The nanobody covered a surface of a GNAT-family acetyltransferase from Weissella soli made up of a helix and its neighboring loop, several strands bearing acidic side chains, and a strand and loop near the C-terminus with exposed hydrophobic residues. All structures and binding effects described here were predicted by computation, and none was measured experimentally.

Target sequence: MELRSWQPANETIFIQLLSEESINTALQVTGNLHTLFTHYLATPSVAIRVDNTIVGGIFLDEDIDSQRLETTHVISYFLHPDWRHQGIMTVALLALLQTYHQTTITAEVDGNNAASIALLKRLAFTEVTQFTNIFGQTIRLFTKEIV

Starting nanobody sequence: QVQLVESGGGLVQAGGSLRLSCAVSGRTDRVKSMGWFRQAPGKEREFVAGIIFILETSYVADSAKGRFTISRDNAKNSVYLQMDSLKPEDTALYYCAADRRLRLHIVLDEEEYNYWGQGTQVTVSS

The two are predicted to dock like this:
Amino acid sequence: MELRSWQPANETIFIQLLSEESINTALQVTGNLHTLFTHYLATPSVAIRVDNTIVGGIFLDEDIDSQRLETTHVISYFLHPDWRHQGIMTVALLALLQTYHQTTITAEVDGNNAASIALLKRLAFTEVTQFTNIFGQTIRLFTKEIV
Amino acid sequence: QVQLVESGGGLVQAGGSLRLSCAVSGRTDRVKSMGWFRQAPGKEREFVAGIIFILETSYVADSAKGRFTISRDNAKNSVYLQMDSLKPEDTALYYCAADRRLRLHIVLDEEEYNYWGQGTQVTVSS
């Protein structure tokens, strides 16, 4: 398993993964996936690669509060269903989190995604709030401070 | 250091139209999505419409669907709420709000919006 930066040639597999039913249901992404891909090409977001096949990804965005001089990193992540329950996302997130220092990481998770919630808890994230999206789903917000 | 200023409110007859504007200034690169909220006298503030810039996706609450449209003018750093077929029930103070986080879907809860304008009054007479 490798973490690799997204490349322009990866757009087709990026769109295929985000359009996959279980991934789309979990992330609820709608709209222009080309502009979303172009956005993530310019961030430290990563593809998850196993045996030269892209099987998932970790999106990284920044939430910058200039008044408090704080930057929080926001993550979203997904894995193709055929590759789940093999510890791949745990290893991928641990590898990514080791690259951060003296910052806060937040993750938004569908409240019905028990596997993702359990994963975040195993990685020592704590829930801080929740909110409702346009589909009536409860989204739970988790955070972890990196020393 | 994001500032939001609403304009375009006023008095209008039922069935009429009004366009609200929200001018965004300061660190406009920190704004990832925007919403319109409204508060009628004696009621809680409620979501009206929202837009996520990078996804080019928008949503209008059921009470205003088919009558209101949210749009963005990137060149002017402005977001608009076009309100058509106005009803007396649309009478409220209208606020624009901005979210500095990239969301993959539109958020209804006002607590998730970081920046707020002062509001512009819309009054619809019968």

Residues were numbered sequentially along each chain, without an antibody numbering scheme. Every mutation was made in the nanobody, and each step was compared with the parent sequence, the best design up to that point.

Step 1 introduced p.Arg30Lys in CDR1, where the arginine lay against target Ile64 and hydrogen-bonded to target Ser66. The modelled interaction got weaker. Lysine kept the Ile64 contact but lost the hydrogen bond, suggesting that the longer reach of arginine mattered beyond its charge.

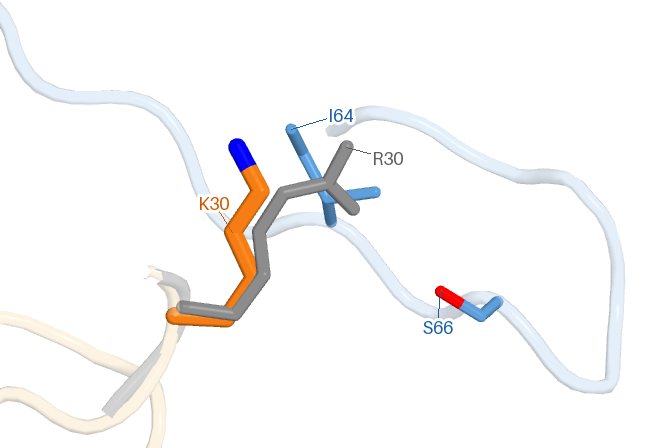
Close-up of p.Arg30Lys with target Ile64 and Ser66, showing the old side chain in gray, the new one in orange and target residues in blue. Throughout, dashed lines are the polar contacts of just the one model drawn; the text follows the consensus of the predictions, so the two can differ.

In step 2, p.Glu56Val replaced a CDR2 glutamate that rested on target Asn32 and hydrogen-bonded to it. The variant came out behind in the prediction. Valine only grazed target Asn32 and Thr35, and its short, nonpolar side chain could not supply the hydrogen bond, a likely cause of the decline.

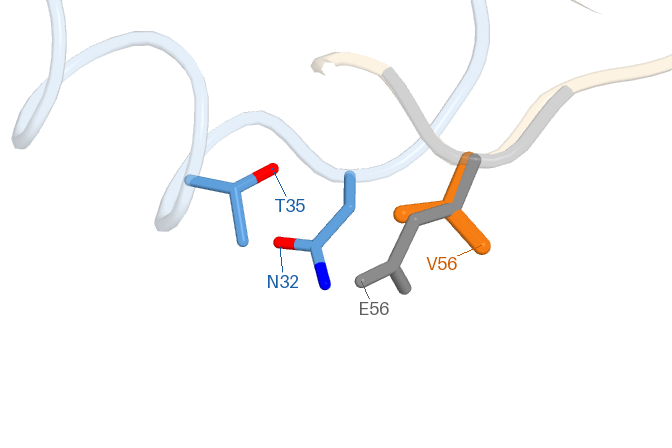
The p.Glu56Val site beside target Asn32 and Thr35.

Step 3 tested p.Ile54Val in CDR2. The isoleucine touched target His39, and its backbone hydrogen-bonded to target Thr35. This mutation was computed to be favorable and entered the parent sequence. Valine preserved those interactions and also met target Leu36, perhaps because a smaller branched side chain let the loop settle against the helix.

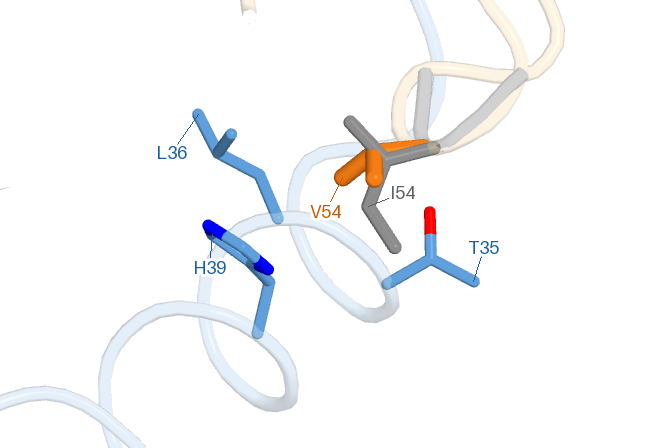
View of p.Ile54Val with target Thr35, Leu36 and His39.

Step 4 combined p.Thr57Ile in CDR2 with p.Leu104Ile and p.Leu108Lys in CDR3. Thr57 had touched target Thr30, and Leu104 had sat among target Leu27, Val29 and Leu36. Leu108 had covered target Thr132, Asn133 and Ile134, pairing backbone to backbone with Thr132. The modelled interaction became much weaker. The nanobody shifted: Ile104 moved to target Ser76 and Glu108, Lys108 lost target Ile134, Ile57 made only glancing contact, and CDR2 lost backbone hydrogen bonds to target Asn32 and Thr35. Disrupted hydrophobic packing was a plausible cause, though no single mutation could be blamed.

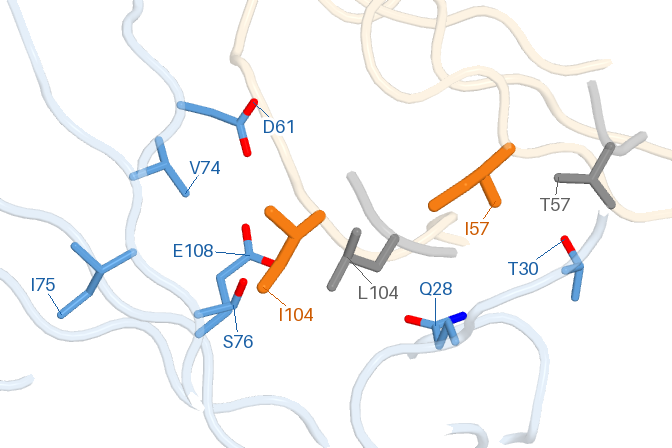
The p.Leu104Ile and p.Thr57Ile sites with target residues including Gln28, Thr30, Ser76 and Glu108.

For step 5, p.Tyr59Phe removed the hydroxyl from a CDR2 ring lying against target Ile134. The prediction was essentially unchanged, and the parent sequence was retained. Phenylalanine made the same contact, implying that the hydroxyl contributed little.

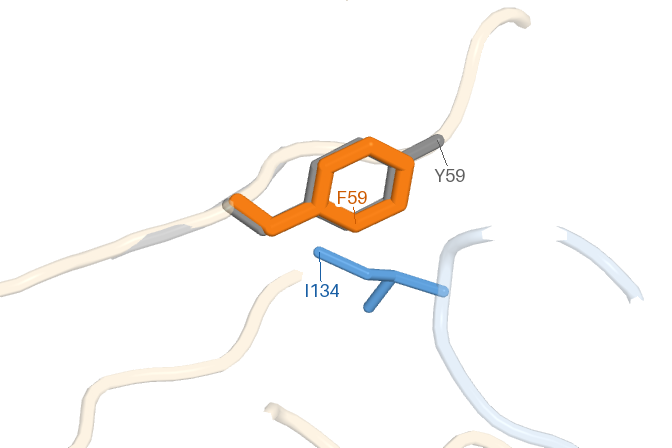
Close-up of p.Tyr59Phe next to target Ile134.

Step 6 made p.Val107Thr at a CDR3 position in contact with target Phe131. It was computed to be unfavorable. Threonine still met Phe131 and added a hydrogen bond to the backbone of target Thr132, while nanobody Asp109 lost its packing against Thr132. The new bond may not have repaid the cost of placing a hydroxyl beside an aromatic ring.

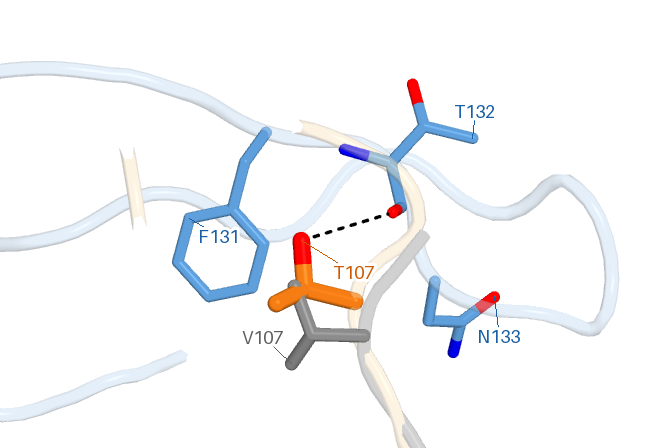
The p.Val107Thr site with target Phe131, Thr132 and Asn133.

Step 7 examined p.Asp109Tyr in CDR3. The aspartate touched target Phe131 and Thr132 and hydrogen-bonded to the Thr132 backbone. The mutant fell behind its parent in the prediction. Tyrosine kept only Phe131, and the backbone bonds from nanobody Ile106 and Leu108 to target Ile134 and Thr132 disappeared. Target Glu108 also lost its salt bridge with nanobody Arg101 and lay close to the like-charged nanobody Glu112. The small aspartate had probably helped hold the loop in register.

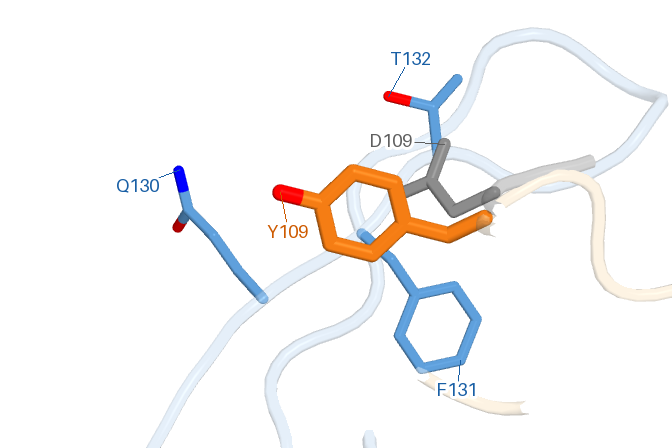
View of p.Asp109Tyr alongside target Gln130, Phe131 and Thr132.

Step 8 brought together p.Arg100Tyr, p.Arg103Lys and p.Leu104Phe in CDR3. Arg100 had formed salt bridges with target Asp63 and Asp65, Arg103 had paired with target Glu108, and Leu104 had occupied the target's Leu27, Val29 and Leu36 patch. The combination was computed to be strongly unfavorable. Tyr100 and Lys103 scarcely reached the target, while Phe104 exchanged target Leu36 for Tyr40, Phe59 and Ser76. The lost salt bridges offered a likely explanation, although the mutations were not tested separately.

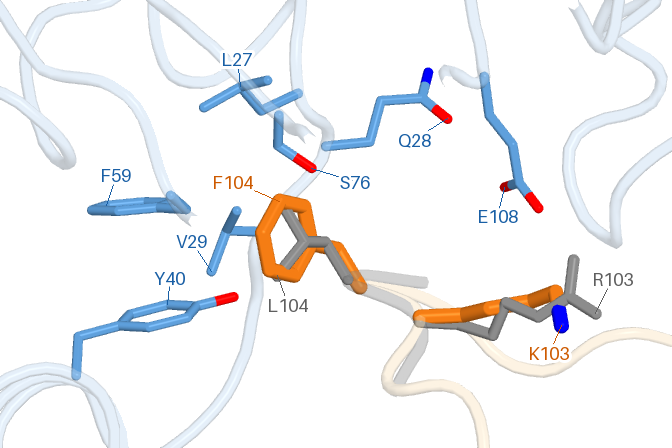
The p.Leu104Phe and p.Arg103Lys sites with target residues including Leu27, Val29, Tyr40, Phe59 and Glu108.

Step 9 returned to the glutamate hydrogen-bonded to target Asn32, with p.Glu56Asn. The modelled interaction weakened. Asparagine, though polar, found no stable partner on the target. Together with the valine result, this suggested a need for glutamate's length, its charge, or both.

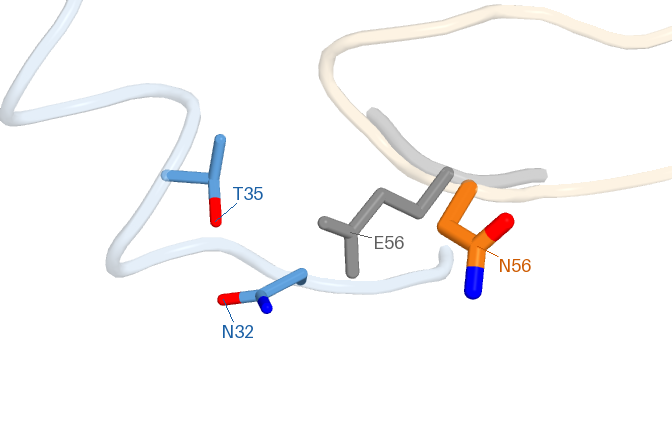
Close-up of p.Glu56Asn near target Asn32 and Thr35.

In step 10, p.Glu112Gln neutralized a CDR3 residue resting against target Phe131. The variant came out ahead in the prediction and became the parent sequence. Glutamine kept that contact, and nanobody Arg103 lost some packing against target Glu108, so the contacts did not explain the gain. Removing a negative charge near an acidic surface may have helped.

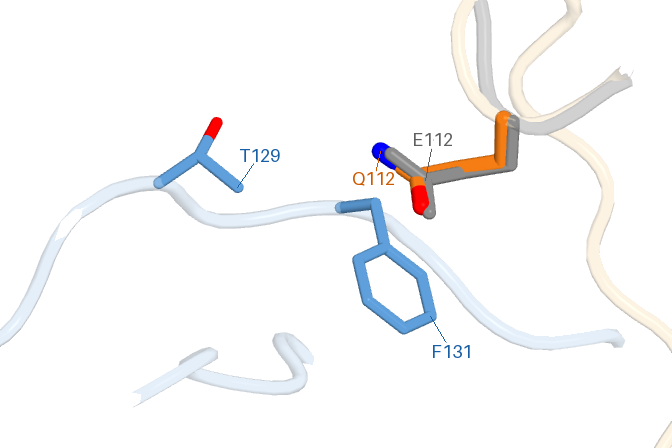
The p.Glu112Gln site with target Thr129 and Phe131.

Step 11 introduced p.Arg101Tyr in CDR3, where the arginine lay on target Asp63 and Val74 and formed salt bridges with target Asp63 and Glu108. A large loss of predicted binding followed. Tyrosine preserved the packing but not the salt bridges, and nanobody Arg30 gave up target Ser66 to pair with Asp63. Positive charge between these acidic residues appeared to matter more than simply filling the space.

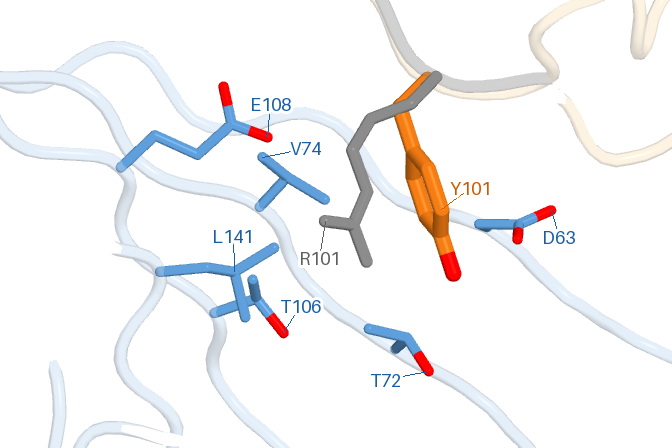
View of p.Arg101Tyr with target residues including Asp63, Val74, Thr106 and Glu108.

Step 12 combined p.His105Ser, p.Leu108Ile and p.Gln112Thr in CDR3. His105 had touched target Gln28, Asn133 and Ile139; Leu108 had contacted target Asn133 and Ile134 and paired with the Thr132 backbone; and Gln112 had met target Phe131. The modelled interaction got stronger, and all three mutations were carried forward. Ser105 hydrogen-bonded to target Asn133 and lay against Gln28 and Phe135, Ile108 added packing on target Thr132, and Thr112 stayed on Phe131. Nanobody Arg101 gained a hydrogen bond to target Thr106, whereas Arg100 lost its salt bridge to target Asp65. A closer fit along the target's C-terminal loop could have accounted for the gain, but individual contributions were unresolved.

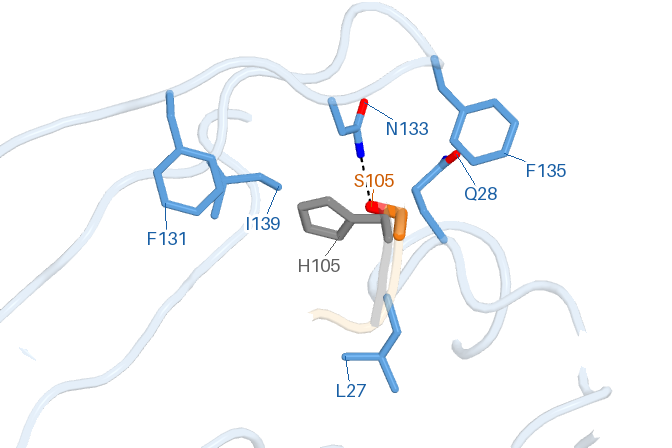
The p.His105Ser site with target residues including Gln28, Asn133, Phe135 and Ile139.

Step 13 comprised p.Leu104Tyr, p.Glu111Asp and p.Thr112Gln in CDR3. Leu104 had contacted target Leu27, Val29 and Leu36, Glu111 had no persistent partner, and Thr112 had touched target Phe131. The set came out about level in the prediction and was not adopted. Tyr104 left target Leu36 but kept Leu27 and Val29 and hydrogen-bonded to target Thr30, Tyr40 and Ser76. Asp111 remained unengaged, and Gln112 met target Phe131. The site evidently had room for a ring, whose new polar bonds may have merely offset the cost of burying a hydroxyl.

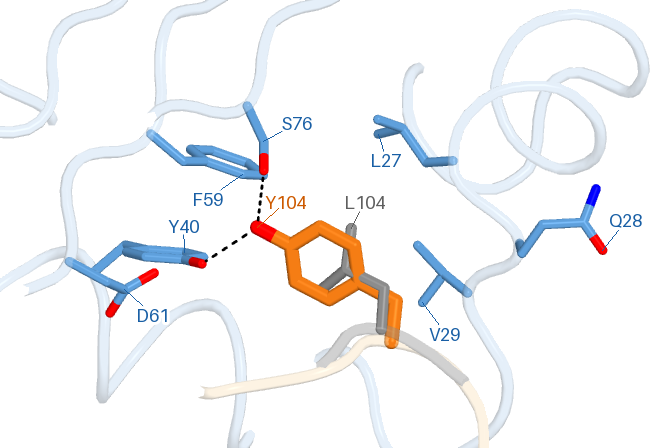
Close-up of p.Leu104Tyr with target residues including Leu27, Val29, Tyr40 and Ser76.

Step 14 joined p.Thr57Val in CDR2 with p.Leu104Met and p.Ile108Phe in CDR3. Thr57 had rested on target Thr30, Leu104 on the same hydrophobic patch, and Ile108 on target Thr132 through Ile134, with a backbone bond to Thr132. This design came out far behind in the prediction. Val57 barely reached the target, Met104 traded target Leu36 for Tyr40, and Phe108 retained only target Ile134. Loss of the backbone pairing may have contributed, though the mutations' effects could not be separated.

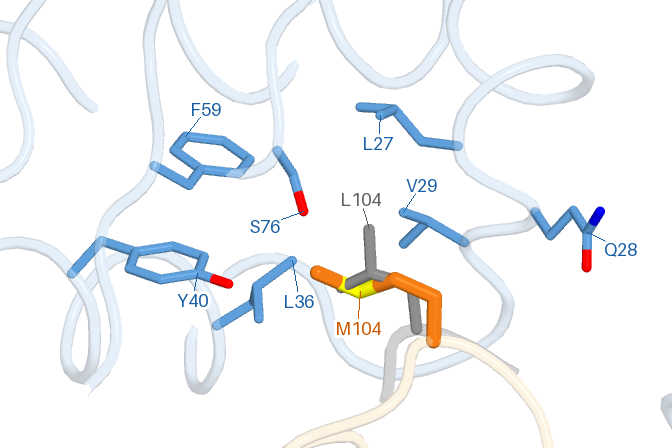
View of p.Leu104Met with target residues including Leu27, Val29, Leu36 and Tyr40.

Step 15 tested p.Leu55Ile in CDR2, where leucine touched target Gly31 and Leu36 and paired with the backbone of target Asn32. The change was computed to be unfavorable. Isoleucine kept all these contacts, leaving the decline unexplained, although branching closer to the backbone might have strained the loop.

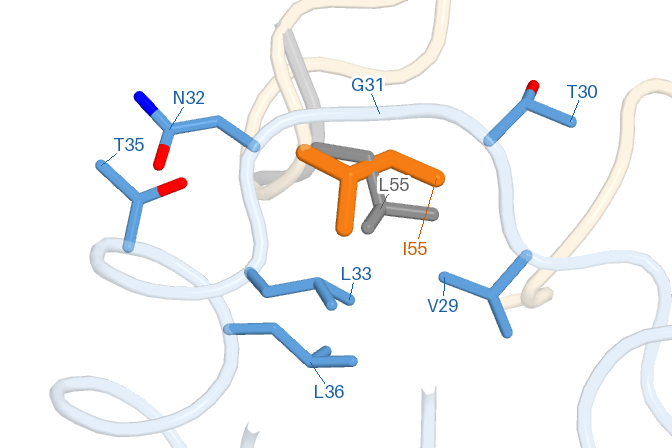
The p.Leu55Ile site with target residues including Gly31, Asn32 and Leu36.

The best design overall was that of step 12, which differed from the start by p.Ile54Val, p.His105Ser, p.Leu108Ile and p.Glu112Thr. It came out far ahead of the starting nanobody in the prediction, with a confidently modelled interface.

Final nanobody sequence: QVQLVESGGGLVQAGGSLRLSCAVSGRTDRVKSMGWFRQAPGKEREFVAGIIFVLETSYVADSAKGRFTISRDNAKNSVYLQMDSLKPEDTALYYCAADRRLRLSIVIDEETYNYWGQGTQVTVSS

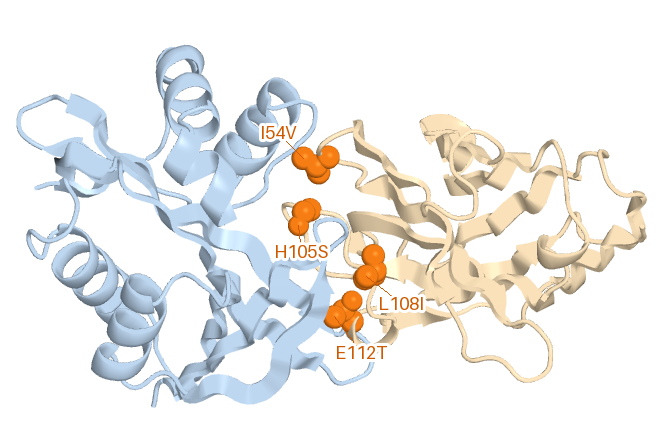
The whole final complex, with the target in pale blue, the nanobody in pale orange and side chains that differ from the start as orange spheres.

Overall, the predictions favored a nanobody presenting arginines at 100, 101 and 103 to target Asp63, Asp65 and Glu108, with the clearest evidence for Arg101. Along target Phe131 to Phe135, they favored intact backbone pairing, supported by nanobody Val107, a branched aliphatic residue at 108, Asp109 and an uncharged residue at 112. Ser105 suited this region as part of a combination, and nanobody position 59 accepted tyrosine or phenylalanine.

Against the target's helix and adjoining loop, the preferred nanobody residues were Val54, Leu55, Glu56 and Leu104, although a design with Tyr104 fared comparably. Arg30 was preferred to lysine beside target Ser66. The changes to avoid, by these predictions, were removing the arginine charges, shortening Glu56, introducing a polar group at 107, and placing bulky rings where CDR3 paired with the target backbone.